Engineer: The target is Enhancer of rudimentary homolog: MSHTILLVQPTRRPEGRTYADYESVNECVEGVCKIYEEHLKRRNPNSPSITYGISQLFDFIDDLADLSCLVYRADTQTHQPYNKDWIKGKIYVLLRRQAQQAGK

The starting nanobody, numbered sequentially along its chain, is: EVQLVESGGGVVQPGRSLRLSCAASGFSISDRSMHWVRQAPGKGLEWIGNIFSKGLTFYNPSLKSLVTISRDDSTNTLYLQMNSLRAEDTAIYYCARKSRGRLIFFIGSIDFAYWGKGTLVTVSS

Modelled complex:
């Protein structure tokens, strides 16, 4: 498991930059989905559940001024940066797996 | 039980250096993001910086040339080194622990689950 730091900047304003850390890449990727899900809850507070397509999530991600992560590498004892597209790839794998589990 | 106890505060002359300590118990400081925060008299809380579980540090940009955060895992102690102290650095200094997965702003965010009682630093001639 690799310590992972998520970096989020919603707009060009640096005072809006946030971060979170996780014990793994998978937890970080789930955290990105949860950020979007909280965004949807704020926009639709009357709904008891949240549903969305991957294209809606990716549009949300594309509208962020920055989304990146730093993943710890034990062999170099450093955090390596990964960009928005890499994160989207990980999300695709996560959501596809979850759709397969919900189907059966 | 999680406890954080700051020490090392006191009266110091402008231009001098000071190192603060935060003794942690009830958890290992190498397992969490640990933070320093300060509050000057009559002002709000100001985030100073943090150290992540793997040793990477982030700093408030306005302070980054003046401070260094480190830790000693064998004594479970967090440190804040402050250099070139100024009158405006007079404040109560706190250490704090962040919960994982929670987003926090680099600037202005100080919502932490566990706090120490603080140690007073007074910069005065």
């Amino acid at each position: 498991m690799s310590h992972t730091i998520l970096l989020v900047q919603p707009t060009r304003r640096p005072e809006g930059r946030t971060y979170a850390d996780y014990e793994s890449v998978n937890e970080c990727v789930e955290g990105v989905c949860k950020i979007y899900e909280e965004h949807l809850k704020r926009r639709n507070p009357n709904s008891p559940s949240i549903t969305y397509g991957i294209s809606q999530l990716f549009d949300f991600i594309d509208d962020l001024a920055d989304l990146s992560c730093l993943v710890y590498r034990a062999d170099t004892q450093t955090h390596q940066p990964y960009n928005k597209d890499w994160i989207k790839g990980k999300i695709y794998v996560l959501l596809r797996r979850q759709a397969q589990q919900a189907g059966k | 039980e999680v406890q954080l106890v700051e020490s090392g505060g006191g009266v110091v002359q402008p231009g001098r250096s000071l190192r603060l300590s935060c003794a942690a118990s009830g958890f290992s400081i190498s397992d969490r993001s640990m933070h320093w925060v300060r509050q000057a008299p009559g002002k709000g809380l100001e985030w100073i910086g943090n150290i992540f579980s793997k040793g990477l540090t982030f700093y408030n940009p306005s302070l980054k040339s003046l401070v260094t955060i480190s830790r000693d895992d064998s004594t479970n102690t967090l440190y804040l080194q402050m250099n070139s102290l100024r009158a405006e650095d007079t404040a109560i200094y706190y250490c704090a622990r962040k919960s994982r997965g929670r987003l926090i702003f680099f600037i202005g965010s100080i919502d932490f689950a566990y706090w120490g009682k603080g140690t007073l630093v007074t910069v005065s001639s």

Analyst: All structures and binding outcomes here are computed predictions, not laboratory measurements.

Engineer: What happens with the binder edits F58L and F105S?

Analyst: F58, in the binder's CDR2, rests against target I5, L7 and Y19, and F105, in CDR3, against target G16 and T18. The design ranks lower, so the start remains the running best. It has no reliable pose, and the two edits' effects cannot be separated.

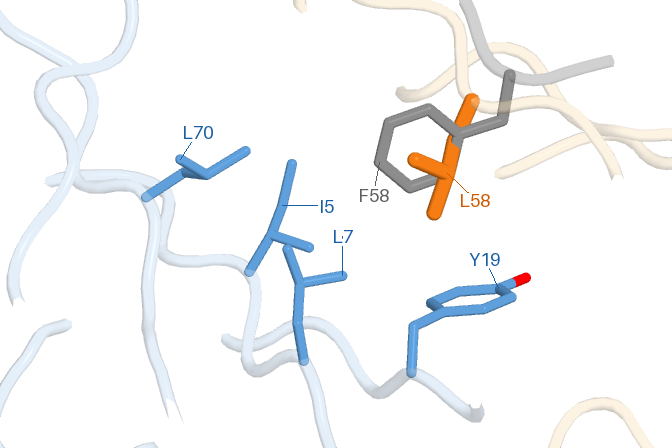
F58L beside target I5, L7, Y19 and L70, with the old side chain gray, the new one orange and target residues blue. Only one of the repeated predictions is pictured each time, with dashes for its possible hydrogen bonds; the discussion ignores those that don't recur across predictions.

Engineer: What about S53A, L103F, I104F and F105S?

Analyst: S53 grazes target H3, L103 meets target T18, Y19, A20 and I35, and I104 lies against target Y19, their backbones hydrogen-bonded. This ranks higher and becomes the running best.

F103 additionally reaches target L6 and V8, F104 keeps the Y19 interactions, S105 touches T18, and A53 has no steady partner. Binder F52 loses target Y19, F58 loses L7, and F106 loses its backbone bond to R17. A larger ring at 103 plausibly fills the hydrophobic patch better, though no edit is isolated.

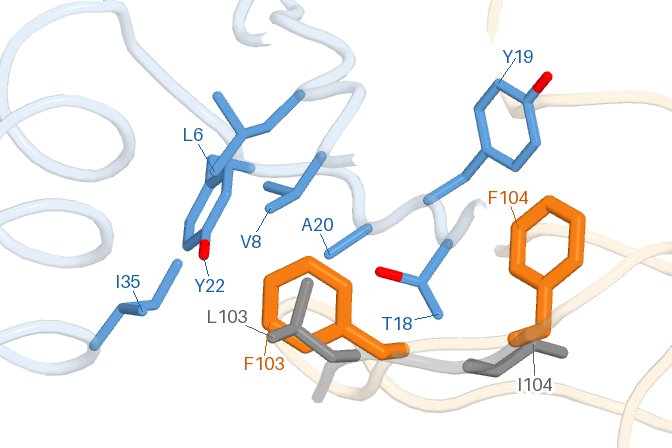
L103F and I104F among target L6, V8, T18, Y19, A20 and I35.

Engineer: And K54S with R102A?

Analyst: K54 lies against target H3, Y72 and H79, while R102 only brushes target Y19 and A20. Predicted affinity is far lower, with no dependable pose. The lysine's closer involvement makes its loss the likelier cause.

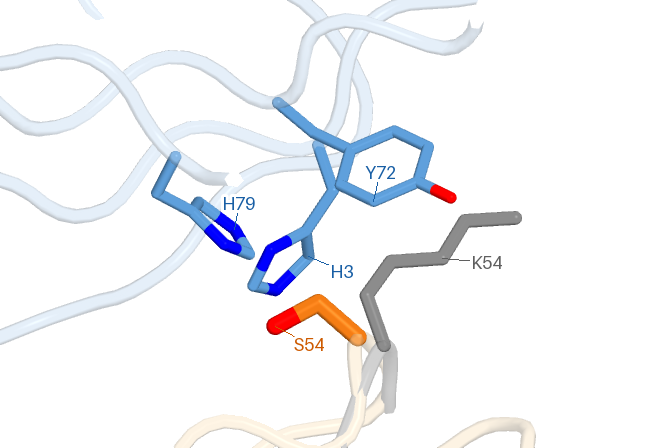
K54S laid onto the earlier pose, near target H3, Y72 and H79.

Engineer: What does F52Y do?

Analyst: F52 sits against target H3, I5 and D21. The design ranks far lower and cannot be placed confidently. Tyrosine adds only a hydroxyl, so the site may lack room or a partner for that polar group.

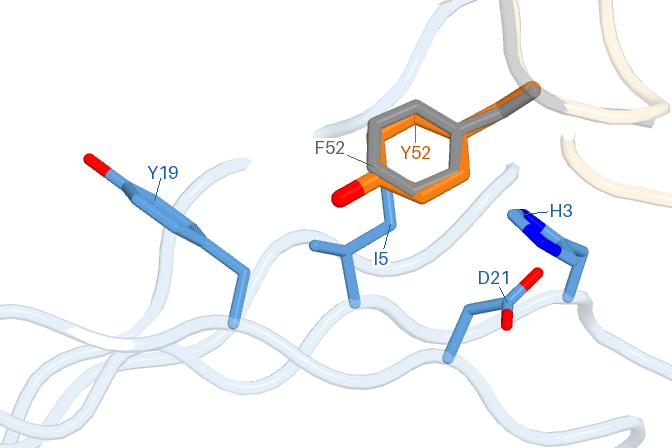
F52Y laid onto the earlier pose, near target H3, I5, Y19 and D21.

Engineer: How does K54S fare alone?

Analyst: It removes the lysine touching target H3, Y72 and H79. Predicted affinity is far lower, and the pose is uncertain. Serine is probably too short to lie along those rings as lysine does.

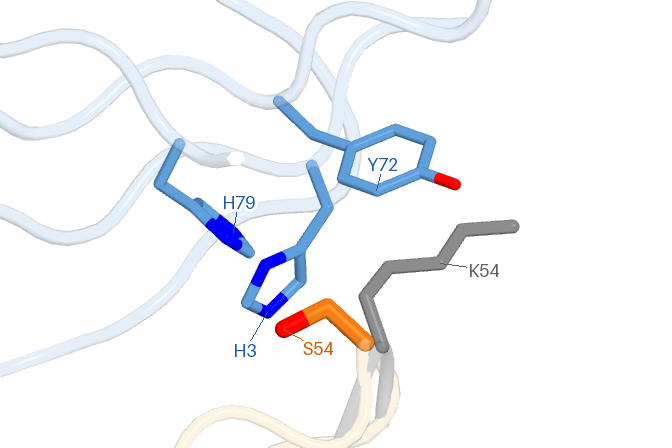
K54S on the earlier pose, with target H3, Y72 and H79.

Engineer: And F58P?

Analyst: F58 now contacts target I5, Y19 and L70. This ranks far lower, without a trustworthy pose. Proline removes the aromatic surface and may also distort the binder's strand.

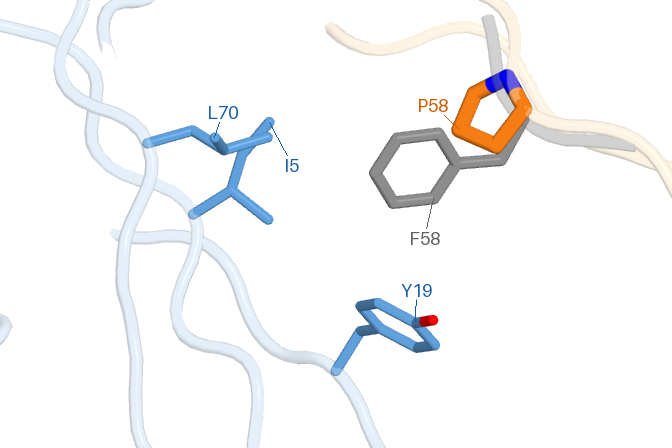
F58P on the earlier pose, with target I5, Y19 and L70.

Engineer: What about K54R, F103L, F104V and I107L together?

Analyst: K54 meets the target's ring cluster, F103 its hydrophobic patch, F104 its Y19 and I107 its E15. The combination ranks far lower. No clear pose emerges, so reduced CDR3 packing and a poorly fitting arginine are both only possibilities.

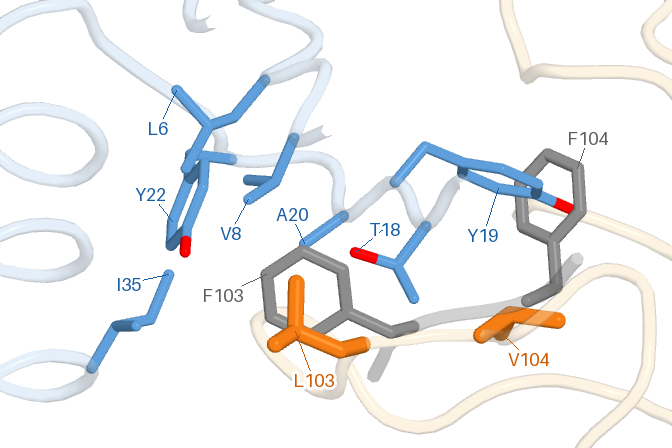
F103L and F104V near target L6, V8, Y19 and I35.

Engineer: And A53Q, K54F, F103I and G108R?

Analyst: A53 and G108 have no steady contacts, whereas K54 lies by target H79 and F103 by target L6 and V8. Predicted affinity is far lower, with no reliable placement. Disturbing both contact sites could explain it, as could added bulk at 53 or 108.

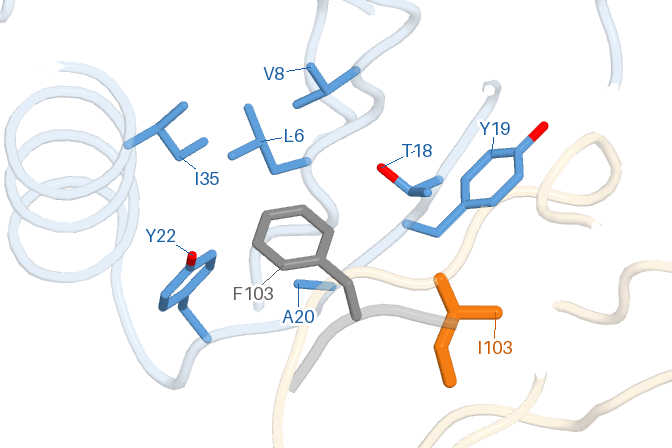
F103I on the earlier pose, with target L6, V8, T18 and I35.

Engineer: What comes of R32Y with R102A?

Analyst: R32, in CDR1, has no stable target contact, and R102 skims target Y19 and A20. The design ranks higher, and both edits carry forward. Y32 still has no partner and A102 skims the same residues, so contacts do not explain the gain.

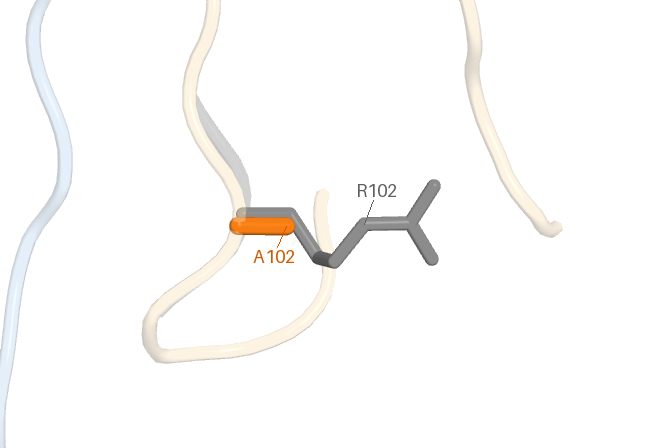
R102A, with no target residue close enough to draw.

Engineer: What does K54S do on this background?

Analyst: The lysine still rests on target H3, Y72 and H79. Again the design ranks far lower and lacks a dependable pose, suggesting that the need for this side chain persists.

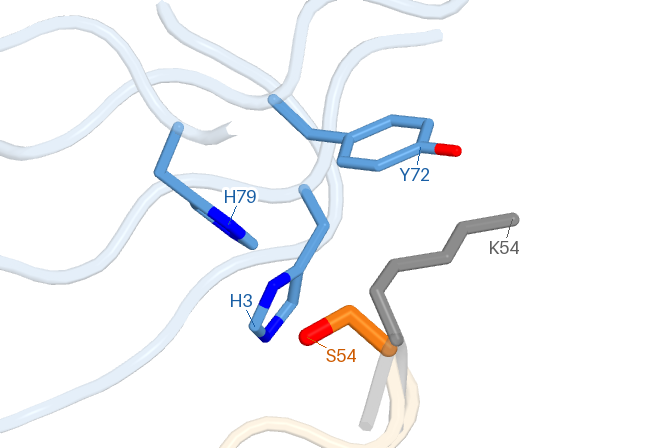
K54S beside target H3, Y72 and H79.

Engineer: How about F106P?

Analyst: F106 leans on target Y19. Predicted affinity is far higher, making this the running best. P106 keeps that contact, and binder S105 gains a hydrogen bond to the backbone of target E15. Proline may hold the loop in a suitable shape. Its inability to donate a backbone hydrogen bond probably costs little, since the bond from 106 to target R17 is already gone.

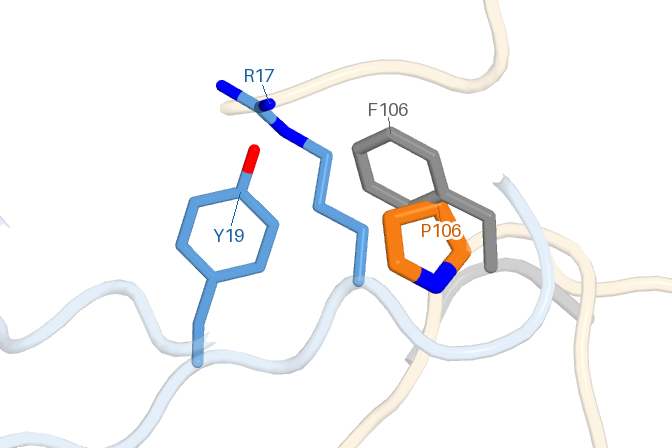
F106P beside target R17 and Y19.

Engineer: And S109G?

Analyst: S109 has no steady contact with the target. The design ranks lower. G109 has none either, and binder K98 gains a salt bridge to target D21, so contacts do not account for the drop. Glycine may loosen the loop.

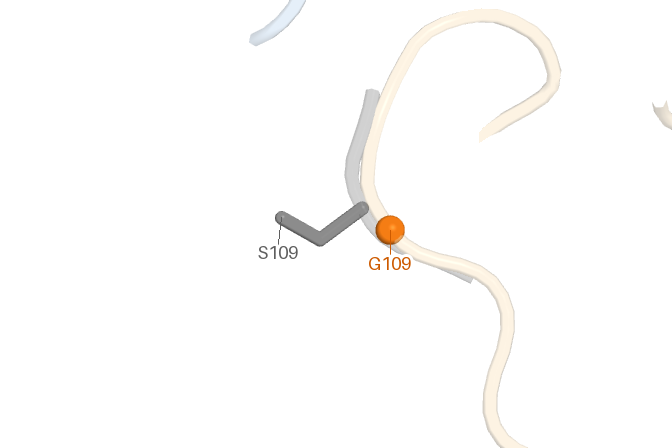
S109G, with no target residue within drawing range.

Engineer: What about K54L, L56V, F103Y and F104Y?

Analyst: K54 and L56 share target H79, F103 covers the hydrophobic patch, and F104 pairs with target Y19. This ranks far lower, with its pose unresolved. Shorter CDR2 side chains or a hydroxyl in the nonpolar patch might be responsible.

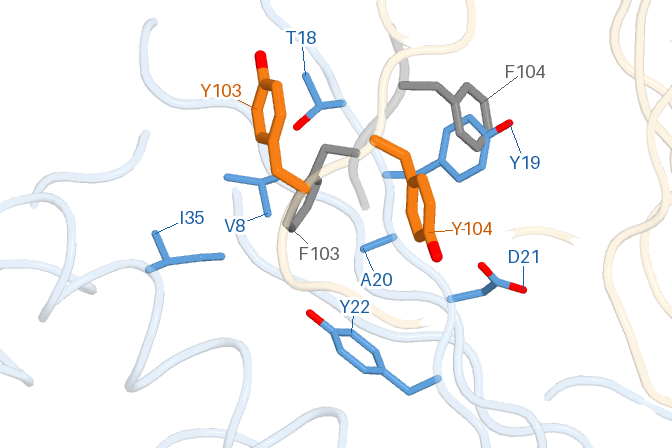
F103Y and F104Y near target V8, Y19, D21 and I35.

Engineer: And A102G with F103L?

Analyst: A102 brushes target Y19 and A20, while F103 spans target L6, V8, T18, Y19, A20 and I35. Predicted affinity is far lower. G102 keeps its faint contacts, but L103 reaches only T18 and I35. Leucine seems to underfill the patch, although glycine's flexibility could contribute.

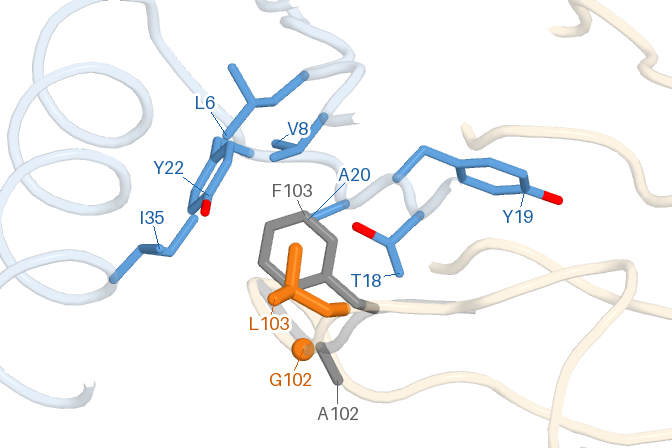
F103L and A102G near target L6, V8, T18, A20 and I35.

Engineer: What happens with F58L and F104W?

Analyst: Both phenylalanines touch target Y19, and F104 also bonds to its backbone. The pair ranks far lower. Those interactions survive and W104 adds target A20, but binder L56 loses target H79 and binder I107 loses target P14. The altered side-chain sizes may shift the binder away from those outer contacts.

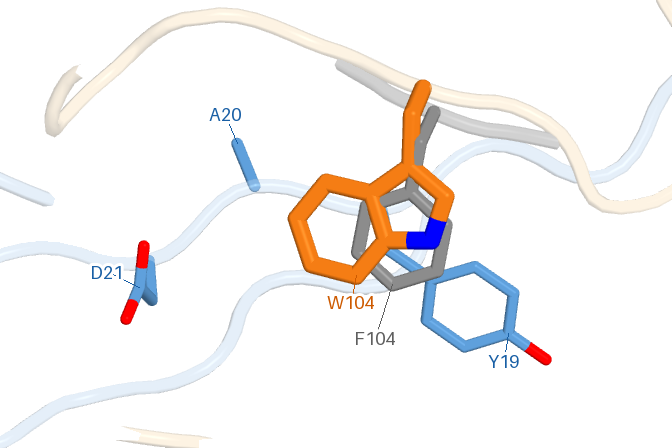
F104W beside target Y19, A20 and D21.

Engineer: How does F52G fare?

Analyst: It removes the ring lying against target H3, I5 and D21. Predicted affinity is far lower, and no convincing pose appears. Taken with F52Y, this suggests a snug site that favors a nonpolar ring.

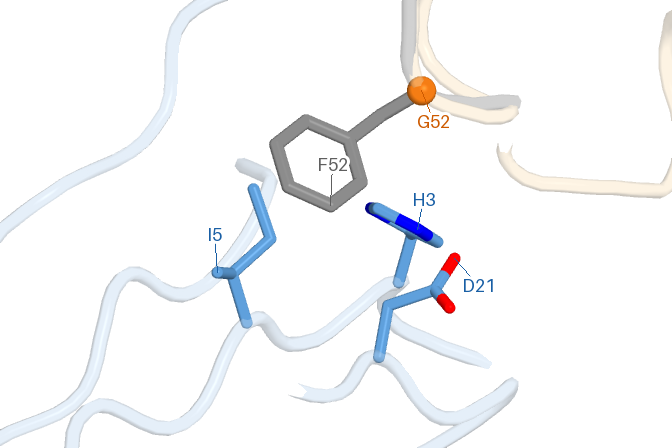
F52G on the earlier pose, with target H3, I5 and D21.

Engineer: What about L56F, G101D, F104Y and S105G?

Analyst: L56 touches target H79. The others hydrogen-bond to the target's backbone: G101 at D21, F104 at Y19, and S105 at E15 and R17. The design ranks far lower.

F56 adds target Y72, Y104 adds target A20 and a hydrogen bond to D21, and binder K98 forms a salt bridge with D21. However, D101 and G105 lose their positions' hydrogen bonds, binder R100 loses its salt bridge and packing with target E23, and F103 loses target L6. The new contacts apparently cannot make up for a less well anchored CDR3.

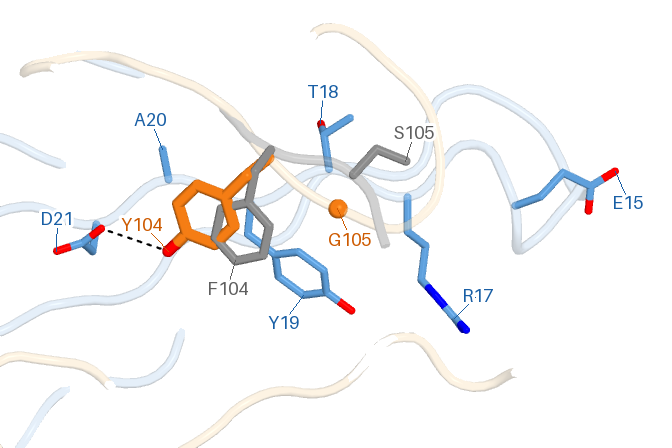
F104Y and S105G near target E15, R17, Y19 and D21.

Engineer: And A53S, K54R, F103L and F104V?

Analyst: A53 now grazes target H3, K54 meets the ring cluster, F103 fills the patch, and F104 lies on target Y19. Predicted affinity is far lower, with no reliable pose. This echoes the earlier design sharing K54R, F103L and F104V, suggesting that preserving charge and hydrophobicity is insufficient when shapes change.

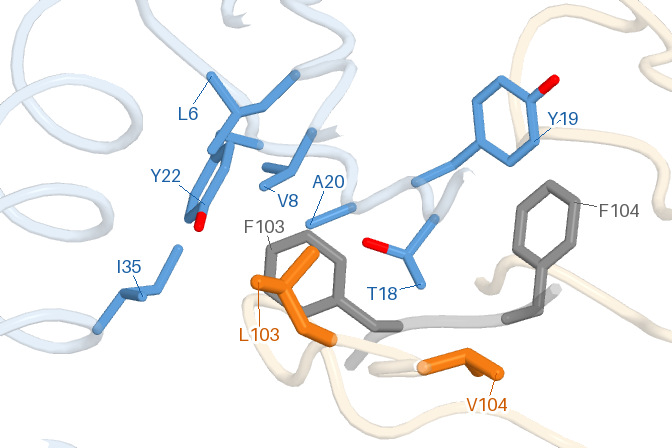
F103L and F104V beside target L6, V8, Y19 and I35.

Engineer: What do A53N and F103V do?

Analyst: A53 lightly touches target H3, and F103 covers the patch around target L6, V8 and I35. This ranks far lower. N53 hydrogen-bonds to H3, binder N50 and F52 gain contacts with target Y19, and K98 bridges to target D21. But V103 retains only target T18, and S105 loses its bond to target R17. Lost packing at 103 probably outweighs the gains.

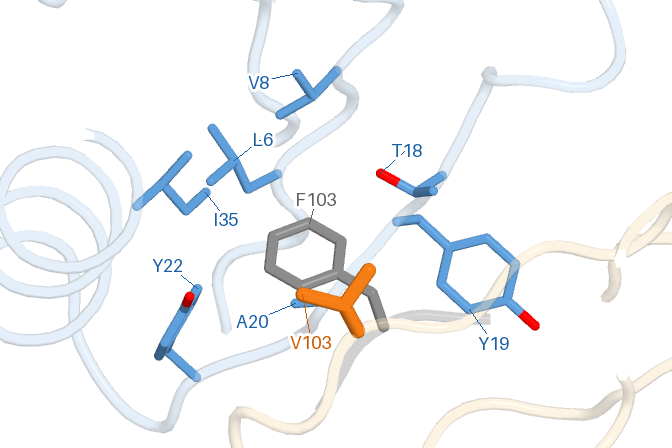
F103V among target L6, V8, T18, Y19 and I35.

Engineer: Which design is best overall?

Analyst: The one carrying R32Y, S53A, R102A, L103F, I104F, F105S and F106P ranks far higher than the start and has a confidently predicted interface. Its sequence is: EVQLVESGGGVVQPGRSLRLSCAASGFSISDYSMHWVRQAPGKGLEWIGNIFAKGLTFYNPSLKSLVTISRDDSTNTLYLQMNSLRAEDTAIYYCARKSRGAFFSPIGSIDFAYWGKGTLVTVSS

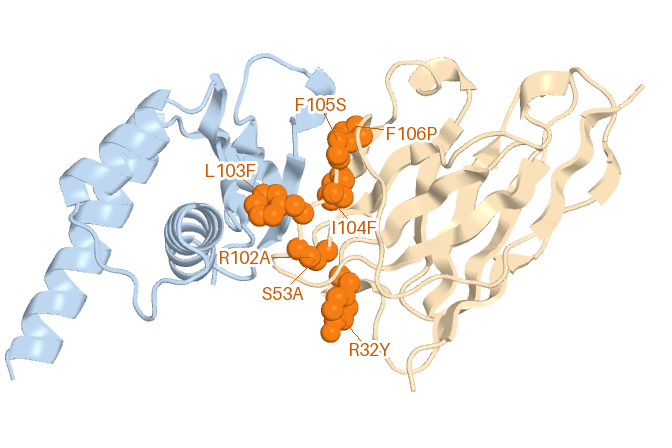
The whole final complex, with the target pale blue, the binder pale orange and side chains that differ from the start as orange spheres.

Engineer: What does this target want from a binder?

Analyst: The predictions favor a CDR3 that pairs with the target's strand, through the backbones of binder G101 and F104 at target D21 and Y19. They favor phenylalanine at 103 over the hydrophobic patch, although that position never changes alone. Proline at 106 gives the clearest single gain. Around it, a small polar S105 bonds to the target's backbone and I107 meets target P14 and E15, while positively charged R100 pairs with target E23.

In CDR2, they favor phenylalanine at 52 against target H3, I5 and D21, a long lysine at 54 along H3, Y72 and H79, and nonpolar L56 and F58 on H79 and Y19. They disfavor tyrosine or glycine at 52, serine at 54, proline at 58, glycine at 109, and combinations that shrink 103 or trade CDR3's bonds to the target backbone for extra side-chain contacts.